Redesigning an antibody Fv against a bacterial antitoxin domain

A histidine, the second of a consecutive pair in a loop between helices, marked the site on the target, an antitoxin Xre/MbcA/ParS-like toxin-binding domain-containing protein from Gammaproteobacteria. The binder was an antibody Fv. All structures and binding changes here were computed, not observed in experiments.

Target sequence: MQLNPKRADATQVVNKATLKAAQYLQLTQKELSQIVGVSTPQVSRLFNSGTLCINQNTKEWECALLFLRLIRSLEGIVGEDPHQAREWLYSYNHHLAEKPIEMIKNIPGLNEVVSYLDAMRGQG

Starting design: VH: QVQLKESGPGLVAPSQSLSITCTVSGFSLTSSSVSWIRQPPGKGLEWLGVIAPLGRTRYNSAFLSRLSISKDNSKSQVFLKMNSLQTDDTAIYYCVRFRFGLLDVWGAGTTVTVSS VL: DVLMTQTPLSLPVSLGDQASISCRSSQSLLRPNFPTFLEWYLQKPGQSPQLLIYKVSNRFSGVPDRFSGSGSGTDFTLKINRVEAEDLGLYYCFQSSHSPFTFGGGTKLEIK

In silico complex, binder last:
């Protein structure tokens, strides 16, 4: 597959944004691995050396995009405060009947949490 | 079009178990919660419980010992089971889509009468 | 559990009147950084309940602007500016800020 400069730029942007989001929330490498669906060694290399591990047109790419959308929506509710964002993520949510951090470790749960946050950000 | 339809036994004897099936269409049980609510004759609404997209449940504390909610995502069905029925369990039983804190689409309800 | 107390239990009106229904919770429904999850539902005679107002003051799709909700903390109010025949029925407040979720006891809006 020929490299498209626009695709290469997007790959770097998504990998860097995902790393920054994980650091912002102080996620463990294991948690990020479970959320995005890449192996823990791949996550470790992203953290330690910046080696890209999330490639376009993969399930991991879609999970990363959903995770980034989650962060944007969550910041719209709690503000740009990493402690409040982390607190929300790790606390039991009565509407979801689960802790959001556990839900986002698989695709159906990640979709539900993103949908929940988007709806809470809506005209209220 | 989002719809929910309850199907229940109509008449149940005291001390027996109630089983109601809610069939949903127009949305996926993997993306929305479903809540159960009842209304005794001439009385108000009573929240019974909810089943979330991943299958976790929450119940009204008054019913914890005798109520269970389950579902089959592939059949688009949600199930209510209530044990040890008494006459004061006579009510209209509703299944309702619970989305983003809202009970936004209600079934028509099914009447359950508990009588000898 | 959060007790939701509605007053009055019965509200007789003439068409065109303003109606006001109160809902009081036994605990604050205020949550830091979150909207207050307090809704109003209308059950018309022979029908299932329908959503009117969500998150205290937001009208659900298709709800006429004569309906308005207000309040905070423990005290909430639904107002109907000019009652029409289609507005008659049972009104319920509902909270989902605390588990278990709870309804108010209901208010019957009826003709004098």

Numbering ran sequentially along each chain, not by an antibody scheme, and residues without a heavy-chain or light-chain label belong to the target. The histidine, His95, initially lay against heavy-chain Phe98 and light-chain Phe37. Each step was compared with the template, the best design up to that point.

Step 1 made heavy-chain A52Y in CDR-H2, where alanine had only grazed target Leu96 and Ala97. Predicted binding by the variant resembled that of the template, which was kept. Tyrosine lay along His95, Leu96 and Ala97 and hydrogen-bonded to the His94 backbone. Losses elsewhere, including a hydrogen bond from heavy-chain Arg56 to Ala97, may have offset the gain.

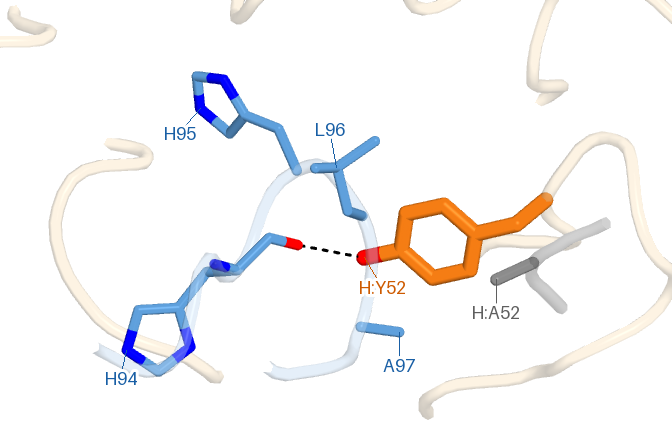
Heavy-chain A52Y, with the old side chain gray, the new one orange, and target His94, His95, Leu96 and Ala97 blue. The close-ups each come from a single predicted structure, whose polar contacts are dashed; only those that persist from model to model count as bonds in the text.

Step 2 combined heavy-chain A52T and R58N in CDR-H2 with light-chain S96E in CDR-L3. The alanine had sat near Leu96, the arginine against Tyr92, and the serine had hydrogen-bonded to His95. Incorporating the three was predicted to boost affinity, and the variant became the template. Threonine met Leu96, asparagine hydrogen-bonded to the His94 backbone, and glutamate both bonded to and rested against His95. A closer fit to the histidine loop probably helped, though no single replacement could be credited.

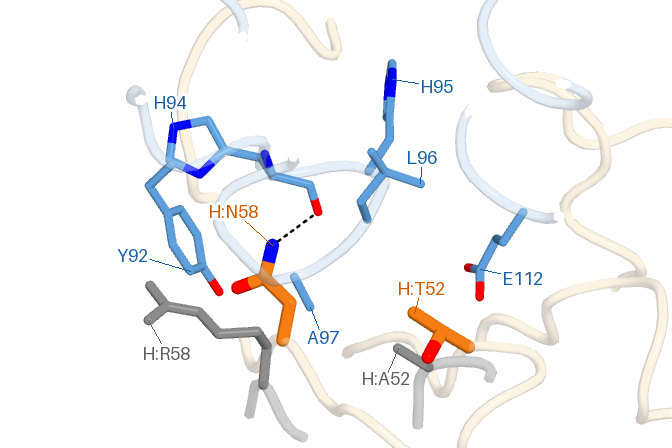
Heavy-chain R58N and A52T with target Tyr92, His94, His95, Leu96, Ala97 and Glu112.

Step 3 made light-chain F101Y in CDR-L3, where phenylalanine had touched His94 and His95. According to the prediction, the binder held the target about as well as before, so the template stood. Tyrosine kept both contacts and added hydrogen bonds to His94, which may only have repaid the cost of taking its hydroxyl out of water.

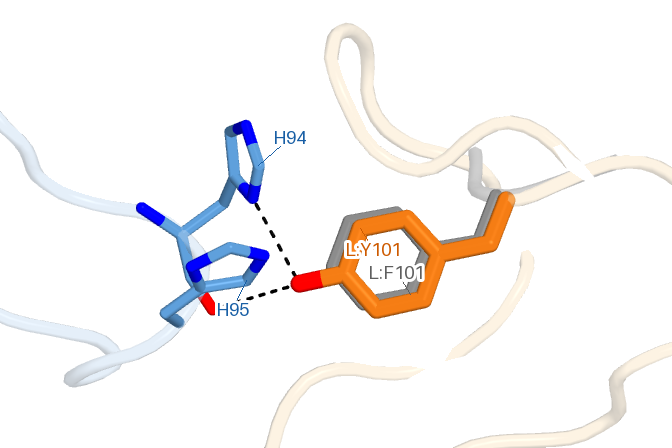
Light-chain F101Y beside target His94 and His95.

Step 4 paired light-chain F37L in CDR-L1 with light-chain S99N in CDR-L3. The phenylalanine had spanned His95 and Met120, and the serine had touched His94. In silico, the pair left affinity about the same, and neither was kept. Leucine retained only Met120, while asparagine stayed on His94. Heavy-chain Phe100 gained contact with His95 and Leu96, perhaps compensating for the missing ring.

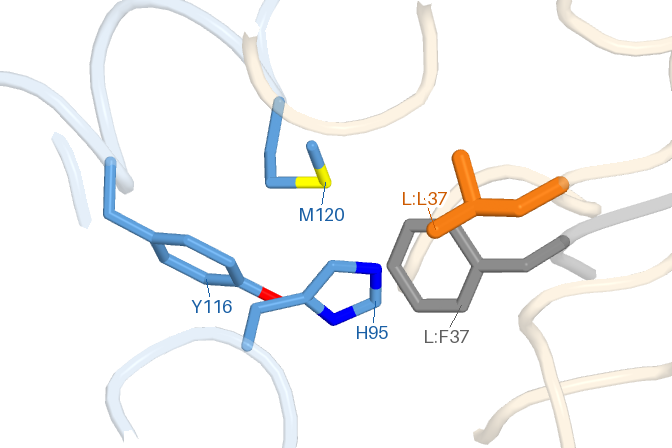
Light-chain F37L with target His95, Tyr116 and Met120.

Step 5 made heavy-chain G101L in CDR-H3 and light-chain S99G. The glycine had scarcely reached His95, and the serine had rested on His94. When the pair was modeled, the complex was stabilized, and both entered the template. Leucine reached His95, Tyr116, Ala119 and Met120, while the new glycine largely let go of His94. Covering that mostly nonpolar patch was the likelier source of the gain, although the replacements were not tested apart.

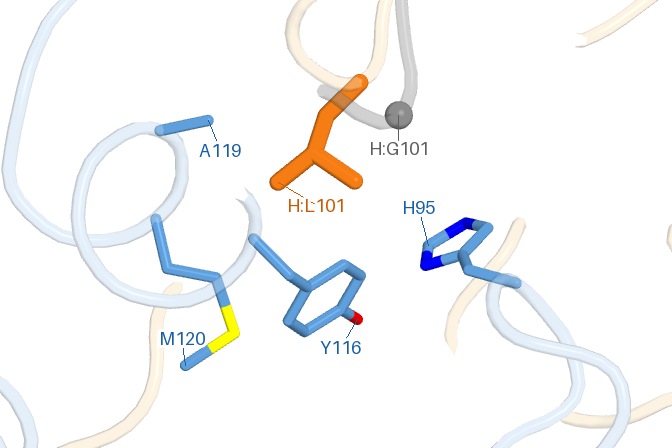
Heavy-chain G101L with target His95, Tyr116, Ala119 and Met120.

Step 6 combined heavy-chain R99T and F100V in CDR-H3 with light-chain N33V in CDR-L1. The arginine had made no lasting contact, the phenylalanine had touched Ala119 and Gly124, and the asparagine had touched Val78 and hydrogen-bonded to Gln84. The short version from the model was likely worse binding, and the set was dropped. Threonine stayed off the target, the heavy-chain valine kept only Ala119, and the light-chain valine met Val78 and Gln84 without a hydrogen bond. Losing either the ring or the amide could have been responsible.

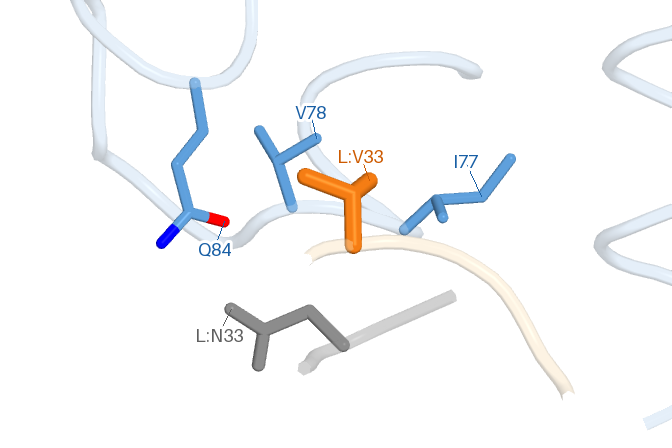
Light-chain N33V near target Ile77, Val78 and Gln84.

Step 7 made heavy-chain F100S and L101R, whose old side chains together had covered His95, Tyr116, Ala119, Met120 and Gly124. Predicted binding by this variant trailed far behind that of the template, which stayed. Serine hardly reached the target, and arginine kept His95 and Tyr116 but lost Ala119 and Met120. Polar and charged groups were probably poor substitutes for hydrocarbon on this surface.

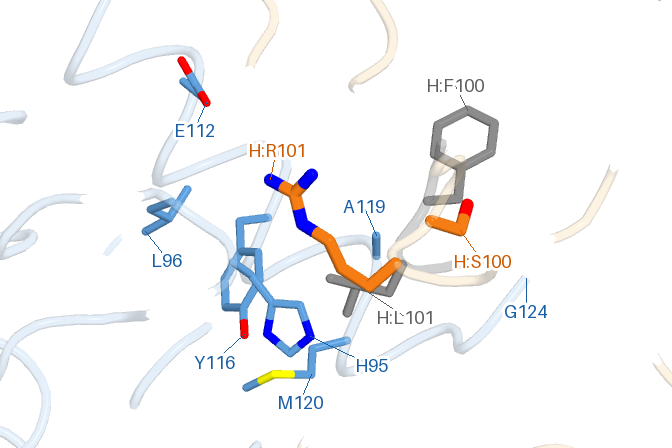
Heavy-chain L101R and F100S with target residues including His95, Tyr116, Ala119, Met120 and Gly124.

Step 8 made light-chain E96N alone. Glutamate had leaned on His95 and hydrogen-bonded to it. Incorporating asparagine was expected to reduce affinity, so glutamate remained. Asparagine still hydrogen-bonded to His95 but no longer packed against it, and heavy-chain Leu101 lost Ala119 and Met120. The longer, negatively charged side chain may have been a better partner for the imidazole ring.

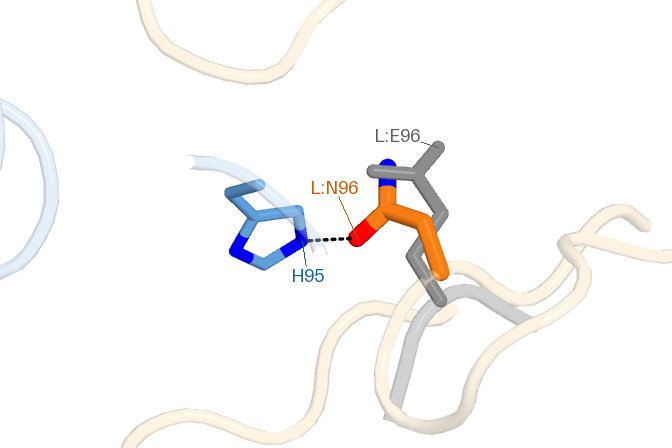
Light-chain E96N beside target His95.

Step 9 made light-chain N33T, replacing the asparagine that touched Val78 and bonded to Gln84. According to the prediction, this made the binder worse at holding the target, and it was set aside. Threonine touched both residues but made no hydrogen bond, just like valine in step 6. This suggested that short, branched side chains could not match the amide's reach and bonding geometry.

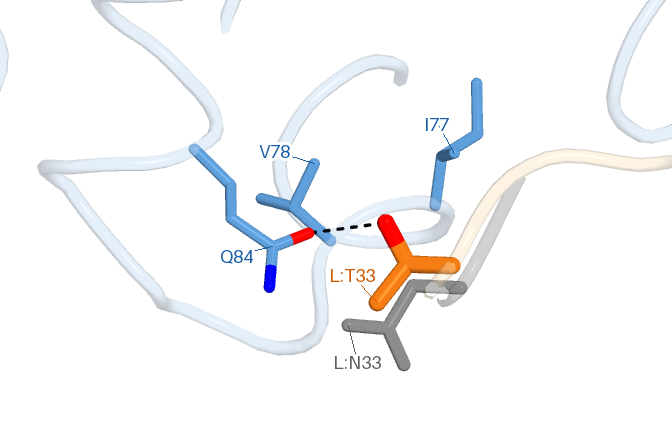
Light-chain N33T near target Ile77, Val78 and Gln84.

Step 10 combined light-chain R31S and P32V in CDR-L1 with light-chain G99E. The arginine had brushed Glu87 and Trp88, the proline Gln84, and the glycine His94. In silico, the set lowered affinity sharply and was discarded. Serine lost touch with the target, and valine stayed marginal. The new glutamate contacted and hydrogen-bonded to His94, but light-chain Glu96 lost its bond to His95. A second acid nearby may have disturbed that pairing, though its effect was not isolated.

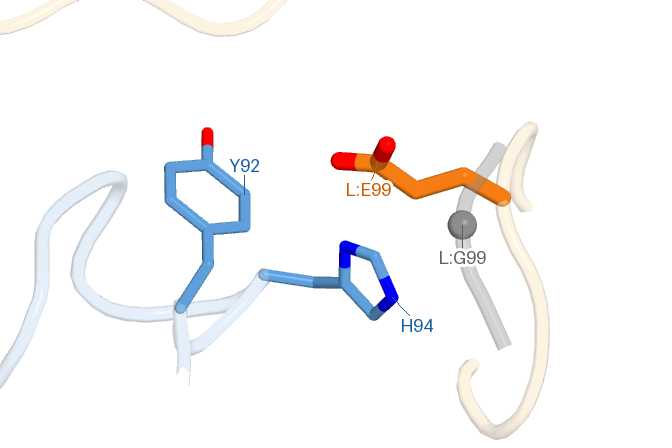
Light-chain G99E with target Tyr92 and His94.

Step 11 made heavy-chain R56D in CDR-H2, light-chain P35N in CDR-L1 and light-chain F101Y. The arginine had formed a salt bridge with Glu112, bonded to the Leu96 backbone and lain across Ala97, Glu98 and Met103. The proline had touched Met120, and the phenylalanine both histidines. When the set was modeled, the complex was strongly destabilized, so the template stood. The variant could not be placed reliably, leaving its contacts unknown. Repulsion between aspartate and the target's Glu98 and Glu112 was a plausible cause, particularly as the tyrosine alone had been neutral in step 3, but losing the proline could also have mattered.

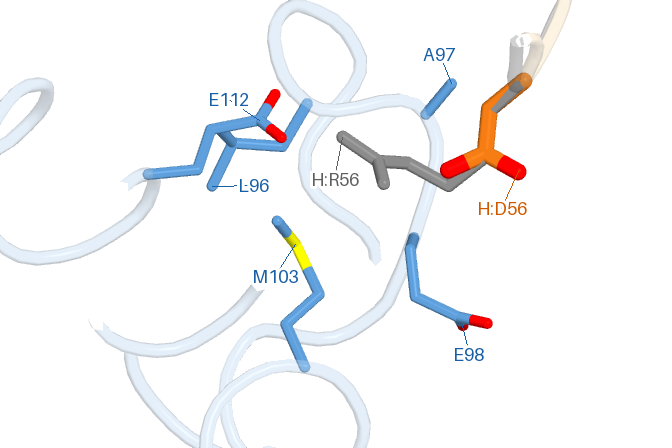
Heavy-chain R56D, overlaid on the template's pose, with target Leu96, Ala97, Glu98, Met103 and Glu112.

Step 12 made light-chain Y54F in the framework, where tyrosine had skimmed Gln123 and Gly124. In short, the prediction was little or no change, and tyrosine stayed. Phenylalanine settled more closely against both residues, but they formed the target's C-terminal tip, which was perhaps too mobile to reward the contact.

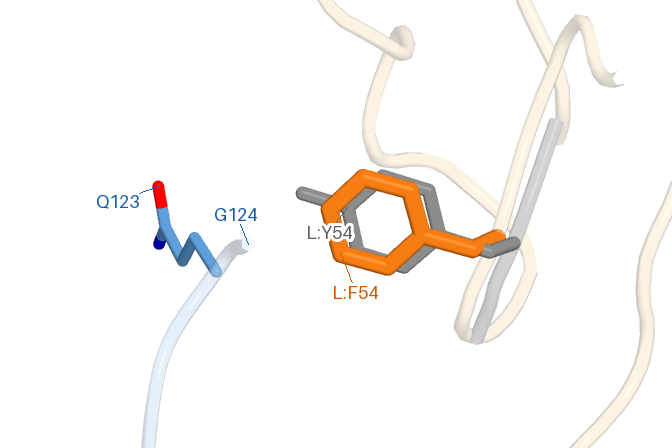
Light-chain Y54F beside target Gln123 and Gly124.

Step 13 combined heavy-chain T52Y, R56D and L101V. The threonine had sat loosely by the histidine loop, the arginine had paired with Glu112, and the leucine had covered His95, Tyr116, Ala119 and Met120. Computed binding fell far short of the template's, and none was kept. No trustworthy arrangement of the complex emerged. The aspartate shared with step 11 again suggested charge repulsion, although the shorter valine or bulkier tyrosine may have contributed.

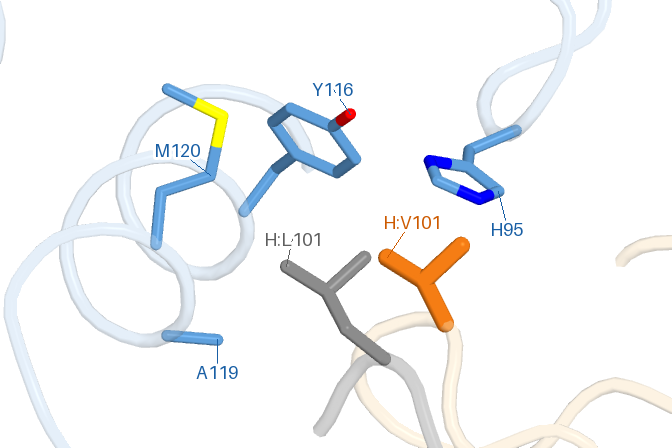
Heavy-chain L101V, overlaid on the template's pose, with target His95, Tyr116, Ala119 and Met120.

Step 14 made heavy-chain L102R in CDR-H3, where leucine had rested on Gly124. Incorporating it was predicted to boost affinity, and the variant became the template. Arginine only grazed Gly124, while heavy-chain Thr52 regained Leu96 and light-chain Lys55 lost its packing against Met120. These contacts did not explain the gain. Longer-range attraction to the target's terminal carboxylate was one possibility.

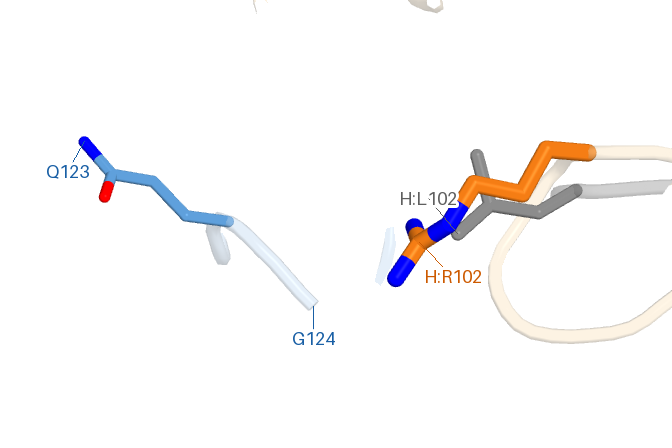
Heavy-chain L102R near target Gln123 and Gly124.

Step 15 paired light-chain R31M and F37Y. In this template the arginine had lain against Trp88, and the phenylalanine against His95 and Met120. In silico, the pair lowered affinity and was not adopted. Methionine made no lasting contact, while tyrosine kept His95, lost Met120 and hydrogen-bonded to Tyr116. The new bond apparently did not make up for the lost packing, though neither replacement could be blamed alone.

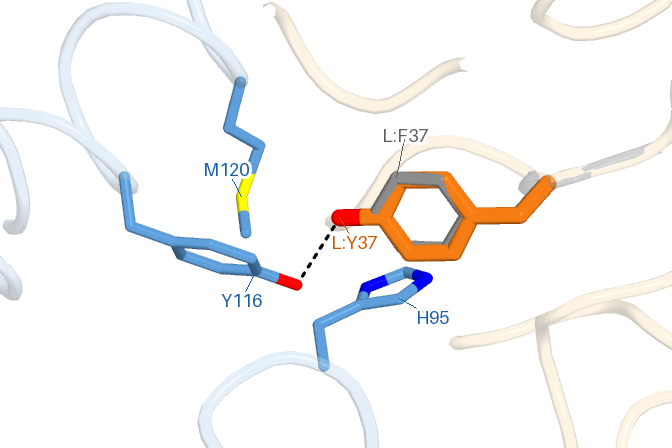
Light-chain F37Y with target His95, Tyr116 and Met120.

The best design came from step 14 and carried heavy-chain A52T, R58N, G101L and L102R with light-chain S96E and S99G. It was predicted to bind far better than the starting design, and its interface was modeled with confidence.

Final design: VH: QVQLKESGPGLVAPSQSLSITCTVSGFSLTSSSVSWIRQPPGKGLEWLGVITPLGRTNYNSAFLSRLSISKDNSKSQVFLKMNSLQTDDTAIYYCVRFRFLRLDVWGAGTTVTVSS VL: DVLMTQTPLSLPVSLGDQASISCRSSQSLLRPNFPTFLEWYLQKPGQSPQLLIYKVSNRFSGVPDRFSGSGSGTDFTLKINRVEAEDLGLYYCFQESHGPFTFGGGTKLEIK

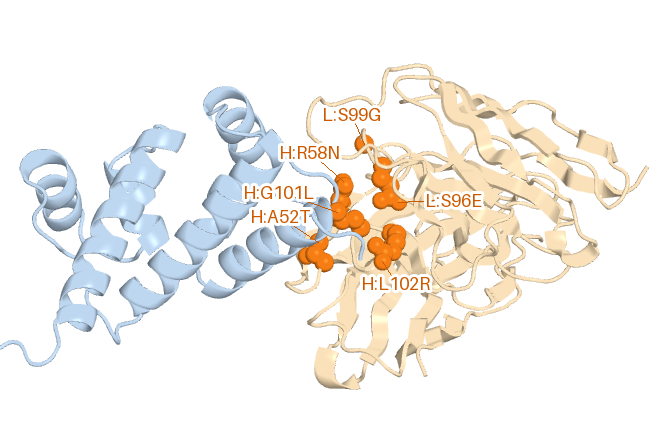
The whole final complex, with the target pale blue, the binder pale orange and side chains that differ from the start as orange spheres.

The predictions favored a binder that enclosed the target's His94 and His95, with glutamate at light-chain 96 and aromatic rings at heavy-chain 98 and light-chain 37 and 101. On one flank, they favored arginine at heavy-chain 56 facing Glu98 and Glu112. Elsewhere they favored leucine at heavy-chain 101 over Tyr116, Ala119 and Met120, an asparagine amide at light-chain 33 for Gln84, and arginine at heavy-chain 102. Heavy-chain Thr52 and Asn58 and light-chain Gly99 were supported only in combinations, and light-chain Phe34, which covered Ile77, Val78, Trp88 and Met120, was never varied.

The predictions disfavored short, branched residues at light-chain 33 and asparagine at light-chain 96. Combined replacements also argued against acids at heavy-chain 56 or light-chain 99, polar residues at heavy-chain 100 and 101, and removing light-chain Arg31. Extra hydrogen bonds alone did not reliably improve modeled binding.